User: How can an antibody grip an acidic surface where exposed backbone lies among cysteines and scattered hydrophobic side chains? That is the problem posed by the bacterial cysteine-rich CPXCG protein.

Its sequence is: MSDETFDDQDEWRPEDDEAPIVASPGELTPLPYSCAACGEINETQLDLSGGYTQEYVEDCTVCCRPNILTIAVDEESLEVSISNELEYDC

The starting antibody Fv is: VH: EVQLQESGPGLVKPSETLSLTCTVSGFSLTRHRVSWVRQPPGKGLEWLGVMFVDDKPRYNSVFKSRLTISKDNSKNQVSLKLSSVTAADTAVYYCARHSSSGDYLDYWGQGTLVTVSS VL: DIVLTQSPDSLAVSLGERATINCRASESVRRYGQTYLHWFQQKPGQPPKLLIYRASTRASGIPDRFSGSGSRTDFTLTISSLQAEDVAVYYCHQSNRGPLTFGGGTKVEIK

Computed backbone of the complex, before any changes:
Amino acid sequence: MSDETFDDQDEWRPEDDEAPIVASPGELTPLPYSCAACGEINETQLDLSGGYTQEYVEDCTVCCRPNILTIAVDEESLEVSISNELEYDC
Amino acid sequence: EVQLQESGPGLVKPSETLSLTCTVSGFSLTRHRVSWVRQPPGKGLEWLGVMFVDDKPRYNSVFKSRLTISKDNSKNQVSLKLSSVTAADTAVYYCARHSSSGDYLDYWGQGTLVTVSS
Amino acid sequence: DIVLTQSPDSLAVSLGERATINCRASESVRRYGQTYLHWFQQKPGQPPKLLIYRASTRASGIPDRFSGSGSRTDFTLTISSLQAEDVAVYYCHQSNRGPLTFGGGTKVEIK
Repeated sequence: MSDETFDDQDEWRPEDDEAPIVASPGELTPLPYSCAACGEINETQLDLSGGYTQEYVEDCTVCCRPNILTIAVDEESLEVSISNELEYDC
Repeated sequence: EVQLQESGPGLVKPSETLSLTCTVSGFSLTRHRVSWVRQPPGKGLEWLGVMFVDDKPRYNSVFKSRLTISKDNSKNQVSLKLSSVTAADTAVYYCARHSSSGDYLDYWGQGTLVTVSS
Repeated sequence: DIVLTQSPDSLAVSLGERATINCRASESVRRYGQTYLHWFQQKPGQPPKLLIYRASTRASGIPDRFSGSGSRTDFTLTISSLQAEDVAVYYCHQSNRGPLTFGGGTKVEIK
């Protein structure tokens, strides 16, 4: 039934890095996120040529559930923020 | 309209198992996590655990040895079992829905008081 | 565990005046450009109600007088003009890391 306590806590602690993620023009910027369904860490590759506000779907590499990723990039600092939610079923 | 409703016996004897059900409507357990949170009378809020969309529960380690969270997606129910209860487990028990992103609690049930008493 | 320390424990404010509630996290609640610090209001006999999520975004239906600010570990909930219906206990909450935790609460009363 329940998983090991240590494994559950590790799943909720993906990184210790608190530094902002900054996009680089002309390069892909890796962005980690936690799957909205299973919590496993995934990574998307931000291509800034797609604009400073992007929204697209990626399937979780572990549970395969589709996540809608919403990405915003500050035009001056190039700091990146990402959020995600499960794609709706009709 | 999103709704969550807790139900179960309000009185549980010490050493027995507290068993509660959260019945949800207006959203699907296949899209939203649901947490259990309790509040002892006159005290603050204490997170117990969460049922993820993938049917795998996660527990606060303080309670993990006594706590089981399960769900039935077809009945729109998330269940809580807490074994070996003592007077310290007397509290109002809430279920609360996580946003579709999973990162904050956006709707709560009304709560149900469970008293652990001989 | 991320410990959230609220101050003050209680606060008495005259109607129409500003109320300020602080929350300090023992570790950063910021991850990947997002802040996982949220505020709840709990009126007597009611469940908690979401006010502010991600530090500064008001939940649907929450009046403009409620605002949140802060960074990494230090956060503030402000009620710009206290109304009678704002008498409640206010809790901060973090969802950056499990176990999910709450502050100890701040009781707001009318002076």

Reply: Backbone needs well-placed hydrogen-bond partners, while hydrophobic groups need covering. All structures and binding outcomes here are computed from modeled complexes, not measured. Numbering runs sequentially along each chain. Binder residues are marked heavy or light, and unmarked residues are the target's. Each step is compared with the baseline, the best design so far.

User: Heavy R31 hydrogen-bonds to the L86 and E87 backbone and lies against L86 and Y88. Light Y32 covers I21 and P32, and light G33 grazes V80 and S81. Would heavy R31→S + light Y32→I + light G33→F compromise the binder's hold?

Reply: Yes, the predicted hold weakens. No reliable pose emerges, so the blame cannot be assigned.

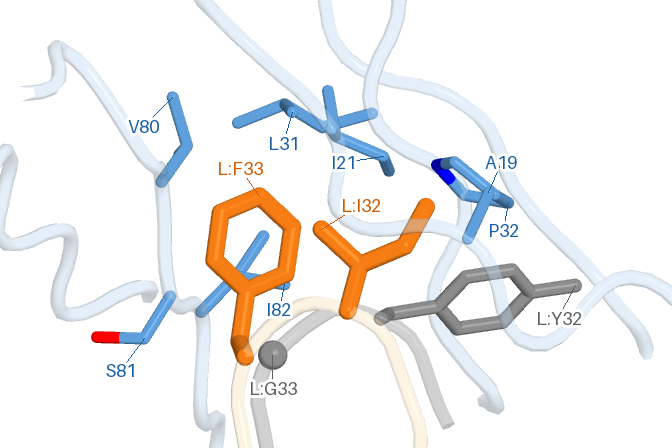
Light Y32→I + light G33→F, overlaid on the earlier pose near I21, P32 and V80, with old side chains gray, new ones orange and target residues blue. In every panel, a dashed line is a polar contact in that particular model; only those that persist from model to model count as bonds in the text.

User: Heavy V53 touches A37 and L86, with a backbone bond to A37, and heavy D54 rests on C38. Is heavy R31→T + heavy V53→I + heavy D54→N an upgrade or a downgrade?

Reply: A predicted downgrade. The complex is too uncertain to show why.

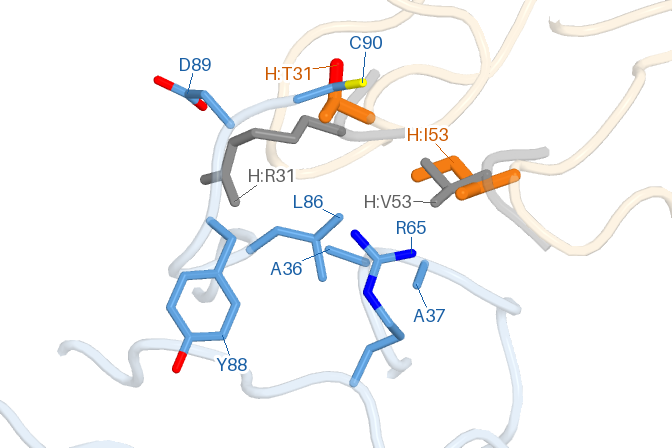
Heavy V53→I + heavy R31→T near A37, R65, L86 and Y88.

User: Heavy S100 hydrogen-bonds to E85, and light G98 brushes W12 and R13. Does heavy R31→K + heavy S100→D + light G98→K reduce affinity?

Reply: Yes, predicted affinity falls, with no dependable pose. Aspartate might repel E85, but that mutation is not isolated.

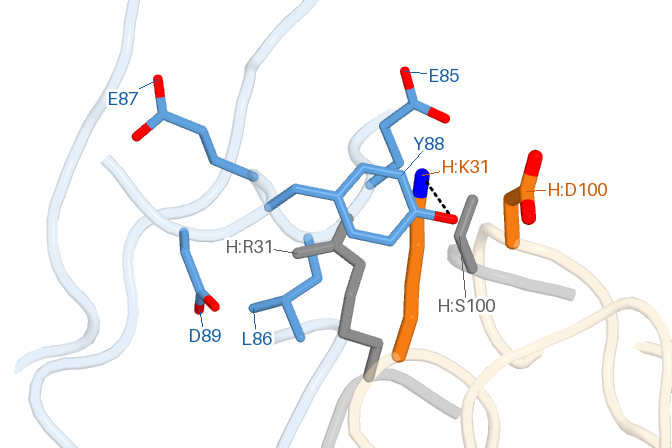
Heavy R31→K + heavy S100→D near E85, L86 and Y88.

User: Would heavy S100→K alone, replacing that hydroxyl beside E85, loosen the hold?

Reply: Yes, it is expected to. The placement is uncertain, but opposite charge alone seems insufficient; a small side chain may fit better.

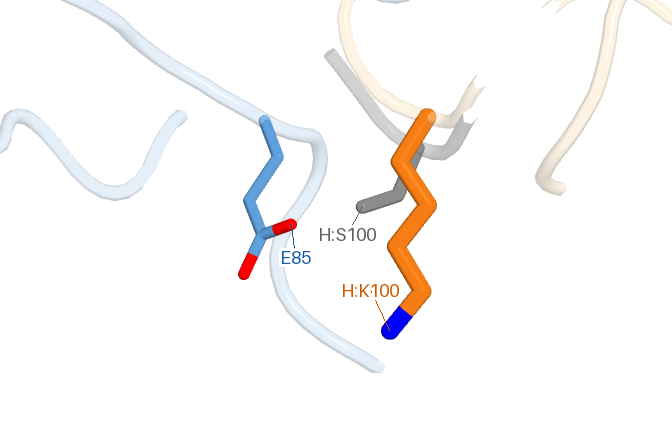
Heavy S100→K beside E85.

User: Heavy V53→Y + heavy D54→L + heavy S100→G alters the residues meeting A37, L86, C38 and E85. Upgrade or downgrade?

Reply: A computed downgrade, without a trustworthy pose. Extra bulk or the missing hydroxyl could be responsible.

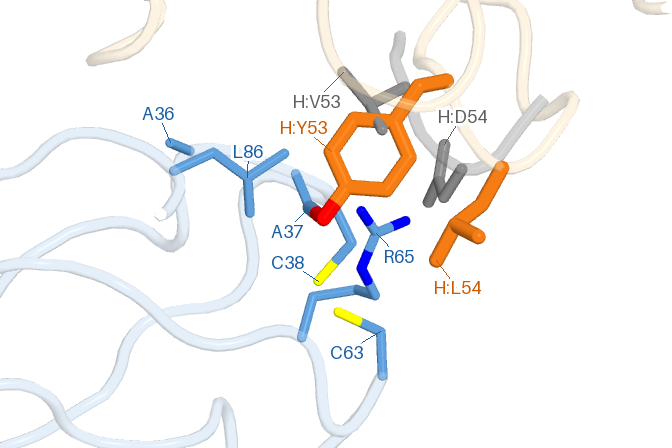
Heavy V53→Y + heavy D54→L near A37, C38 and L86.

User: Heavy R58 leans on W12 and hydrogen-bonds to the C38 backbone. Does heavy R58→K lower affinity?

Reply: Yes, modeled affinity drops. No clear pose explains it, though lysine may imitate arginine's flat, hydrogen-bonding tip poorly.

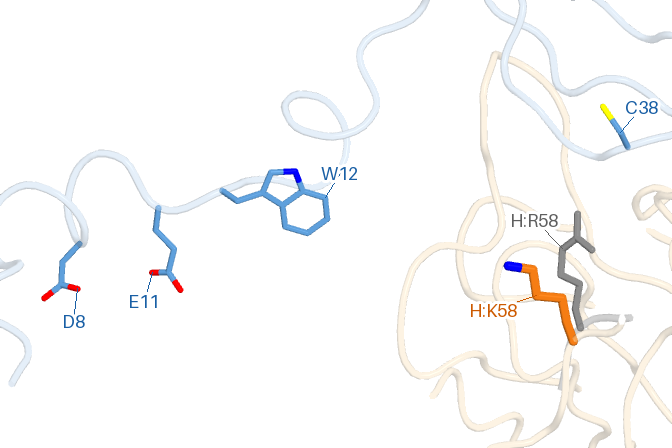
Heavy R58→K near E11, W12 and C38.

User: Heavy R33 hydrogen-bonds to the C35 and A36 backbone, while heavy V50 and light L100 touch W12. Would heavy R33→L + heavy V50→L + light L100→F compromise the hold?

Reply: Yes, the predictions suggest so, and the pose is unresolved. Leucine cannot make arginine's bonds, but crowding at W12 is also possible.

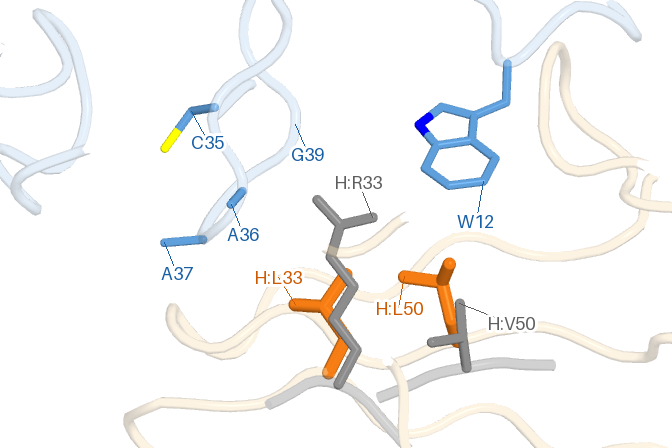
Heavy R33→L + heavy V50→L near W12, C35 and A36.

User: Is heavy R31→K alone, at the contact with L86, E87 and Y88, an upgrade or a downgrade?

Reply: A predicted downgrade. With no credible pose, the only inference is that keeping the charge is not enough.

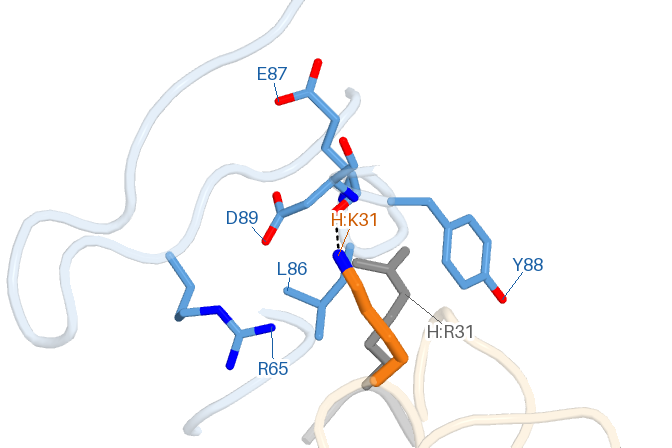
Heavy R31→K near R65, L86, E87 and Y88.

User: Does heavy R31→N, at that same contact, reduce affinity?

Reply: No, predicted affinity rises, and this becomes the baseline. Asparagine hydrogen-bonds to R65 and still touches Y88. Heavy S101 gains E85, although heavy V53 loses L86 and its backbone bond to A37. A short, neutral amide probably suits the positive R65 better than arginine or lysine does.

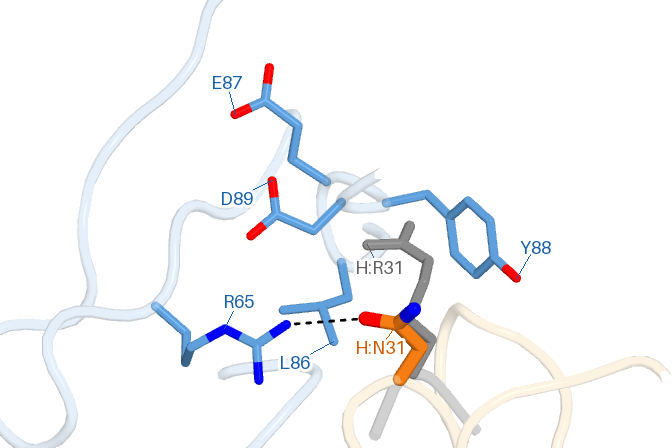
Heavy R31→N near R65 and Y88.

User: Light Y32 now covers P14, I21 and P32. Would light Y32→W weaken the hold?

Reply: Unlikely; the modeled hold tightens, so the mutation joins the baseline. In a shifted pose, tryptophan spans D17, I21, P32, Y33 and I41, with a backbone bond to D17, and heavy V53 regains L86. The larger ring probably covers this mostly hydrophobic patch more fully.

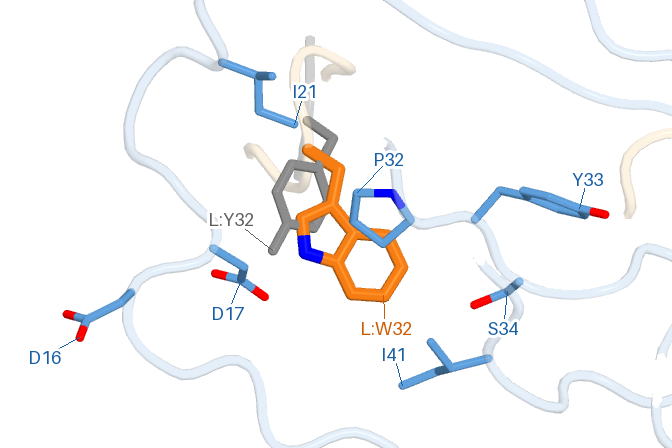
Light Y32→W among D17, I21, P32, Y33 and I41.

User: Heavy R58 now touches F6 and E11, still bonding to C38. Light G33 skims V80 and S81, and light S95 skims W12. Is heavy R58→K + light G33→F + light S95→V an upgrade or a downgrade?

Reply: A large predicted downgrade. The pose moves, lysine only grazes D3 and E4, and valine finds no lasting partner. Phenylalanine meets I21, V80, S81 and I82, but light S28 and light R31 lose their packing on E18 and D17. Lysine is a suspect from its earlier showing, though these effects cannot be separated.

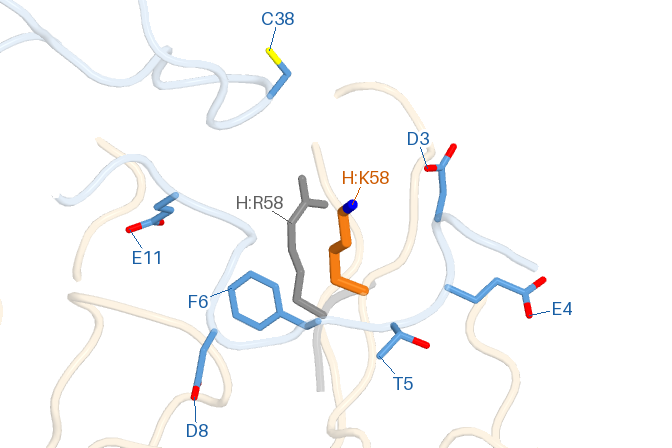
Heavy R58→K near D3, E4, F6 and C38.

User: Heavy F52 rests on C38. Does heavy F52→Y + heavy R58→T + light S95→P reduce affinity?

Reply: No, computed affinity is about steady, and the baseline stays. As the pose shifts, tyrosine reaches C38 and G39, and heavy V53 recovers its bond to A37. Threonine and proline make no stable contact. Heavy R58 thus seems replaceable here, perhaps because those gains compensate.

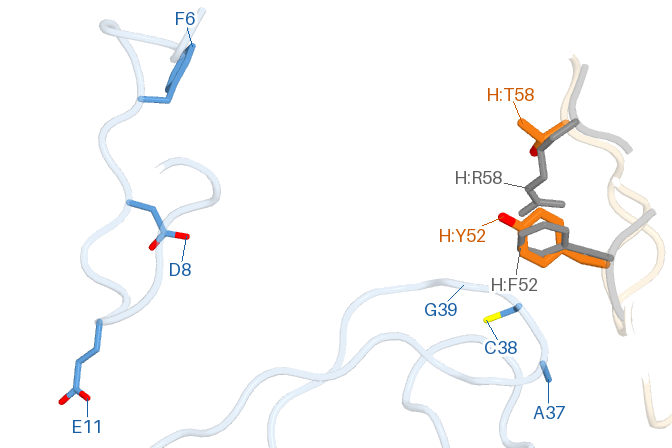
Heavy F52→Y + heavy R58→T near A37, C38 and G39.

User: Heavy S100 now bonds to E85, pairs backbones with L86 and touches Y88. Light N96 brushes W12, and light G33 still skims V80 and S81. Would heavy S100→R + light G33→P + light N96→D compromise the hold?

Reply: Yes, the predicted hold slackens. Arginine forms a salt bridge with E85, proline touches I82, and aspartate pairs with R13 but sits near the like-charged E11. That repulsion, or the shifted pose's losses at heavy D54, heavy S101 and light S28, may outweigh the gains.

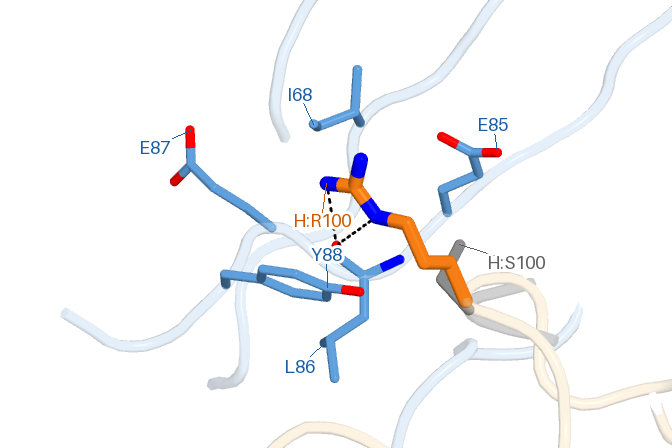
Heavy S100→R near E85, L86 and Y88.

User: Is light G33→T alone, beside V80 and S81, an upgrade or a downgrade?

Reply: Neither; it is a predicted sideways move and is not kept. Threonine touches I21 and S81, and both it and light Q34 bond to the I82 backbone. The pose shifts, however, and packing lost at heavy V53, heavy D54 and light S28 may cancel the benefit.

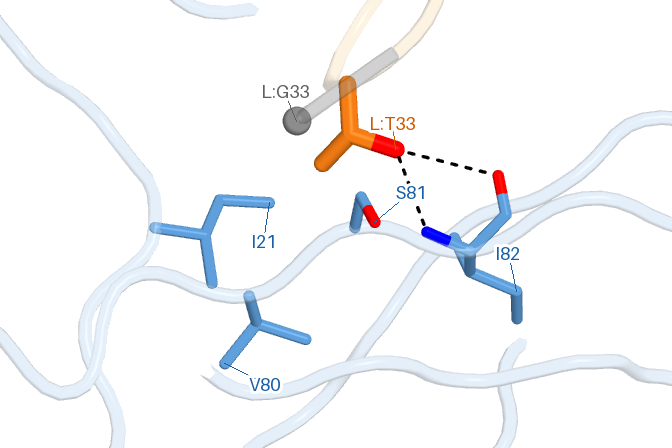
Light G33→T near I21, V80, S81 and I82.

User: Heavy T30 has a backbone bond to R65, and light S28 touches and hydrogen-bonds to E18. Does heavy T30→D + light S28→G + light G33→A reduce affinity?

Reply: Yes, modeled affinity declines. Aspartate keeps the backbone bond, glycine nearly lets go of E18, and alanine only skims V80 and S81. The altered pose also costs packing on L86, C38 and D17, so the likely cause is contact lost with little in return.

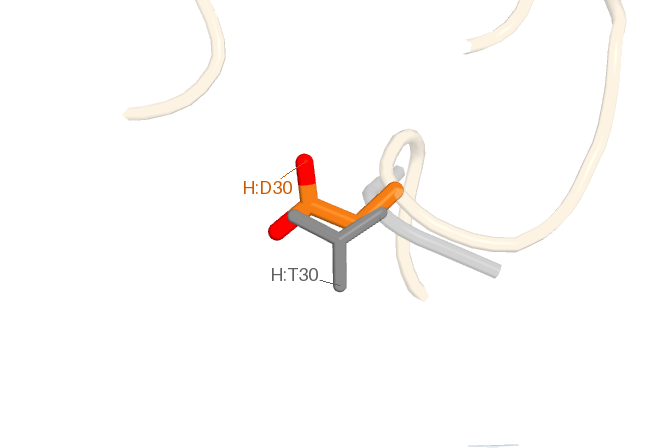
Heavy T30→D, with no target residue close enough to be drawn.

User: Would heavy T30→I + light G33→T + light N96→G, at the spots facing R65, V80/S81 and W12, compromise the hold?

Reply: Unlikely; the predicted hold strengthens, making this the baseline. Isoleucine keeps the R65 bond and touches D89. Threonine meets I21, V80 and S81 and bonds to the I82 backbone, as light Q34 does. Glycine has no steady contact, but light W32 reaches W12 in the shifted pose. Since threonine alone makes little difference, the gain probably needs at least one companion mutation.

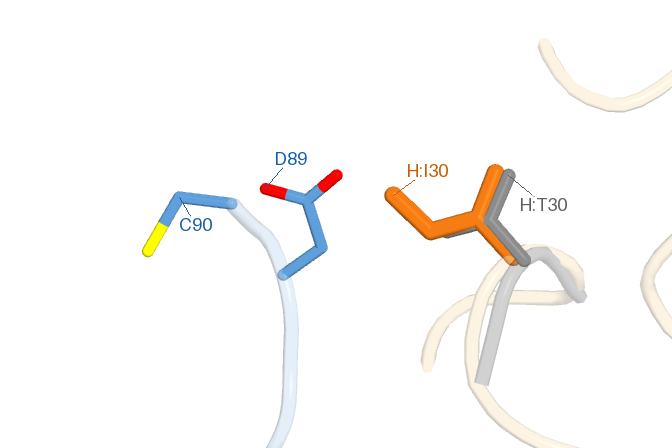
Heavy T30→I near D89 and C90.

User: Which design is best overall?

Reply: This last one, carrying heavy T30→I + heavy R31→N + light Y32→W + light G33→T + light N96→G. It is predicted to bind far better than the start, with a confidently modeled interface.

Its sequence is: VH: EVQLQESGPGLVKPSETLSLTCTVSGFSLINHRVSWVRQPPGKGLEWLGVMFVDDKPRYNSVFKSRLTISKDNSKNQVSLKLSSVTAADTAVYYCARHSSSGDYLDYWGQGTLVTVSS VL: DIVLTQSPDSLAVSLGERATINCRASESVRRWTQTYLHWFQQKPGQPPKLLIYRASTRASGIPDRFSGSGSRTDFTLTISSLQAEDVAVYYCHQSGRGPLTFGGGTKVEIK

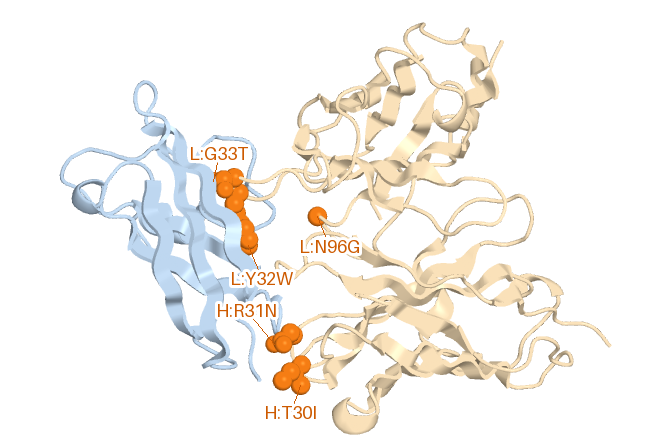
The whole final complex, with the target pale blue, the binder pale orange and side chains that differ from the start as orange spheres.

User: What does this target want from a binder?

Reply: The predictions most clearly favor a short, neutral amide at heavy 31, by R65 and Y88, and a broad aromatic ring at light 32, over P32, Y33 and I41. In combination, they also favor isoleucine at heavy 30, glycine at light 96 and a small hydrogen-bonding side chain at light 33, facing the I82 backbone alongside light Q34.

The modeled interface also rests on heavy R33 bonding to the C35 and A36 backbone, heavy F52, V53 and D54 covering A37 and C38, heavy H32 meeting Y88, the small heavy S100 and S101 at E85, and light R72 pairing with E18.

The predictions disfavor lysine at heavy 31, 58 and 100, so positive charge alone is a poor guide despite the target's acidity. They also caution against new contacts that come at the cost of existing packing.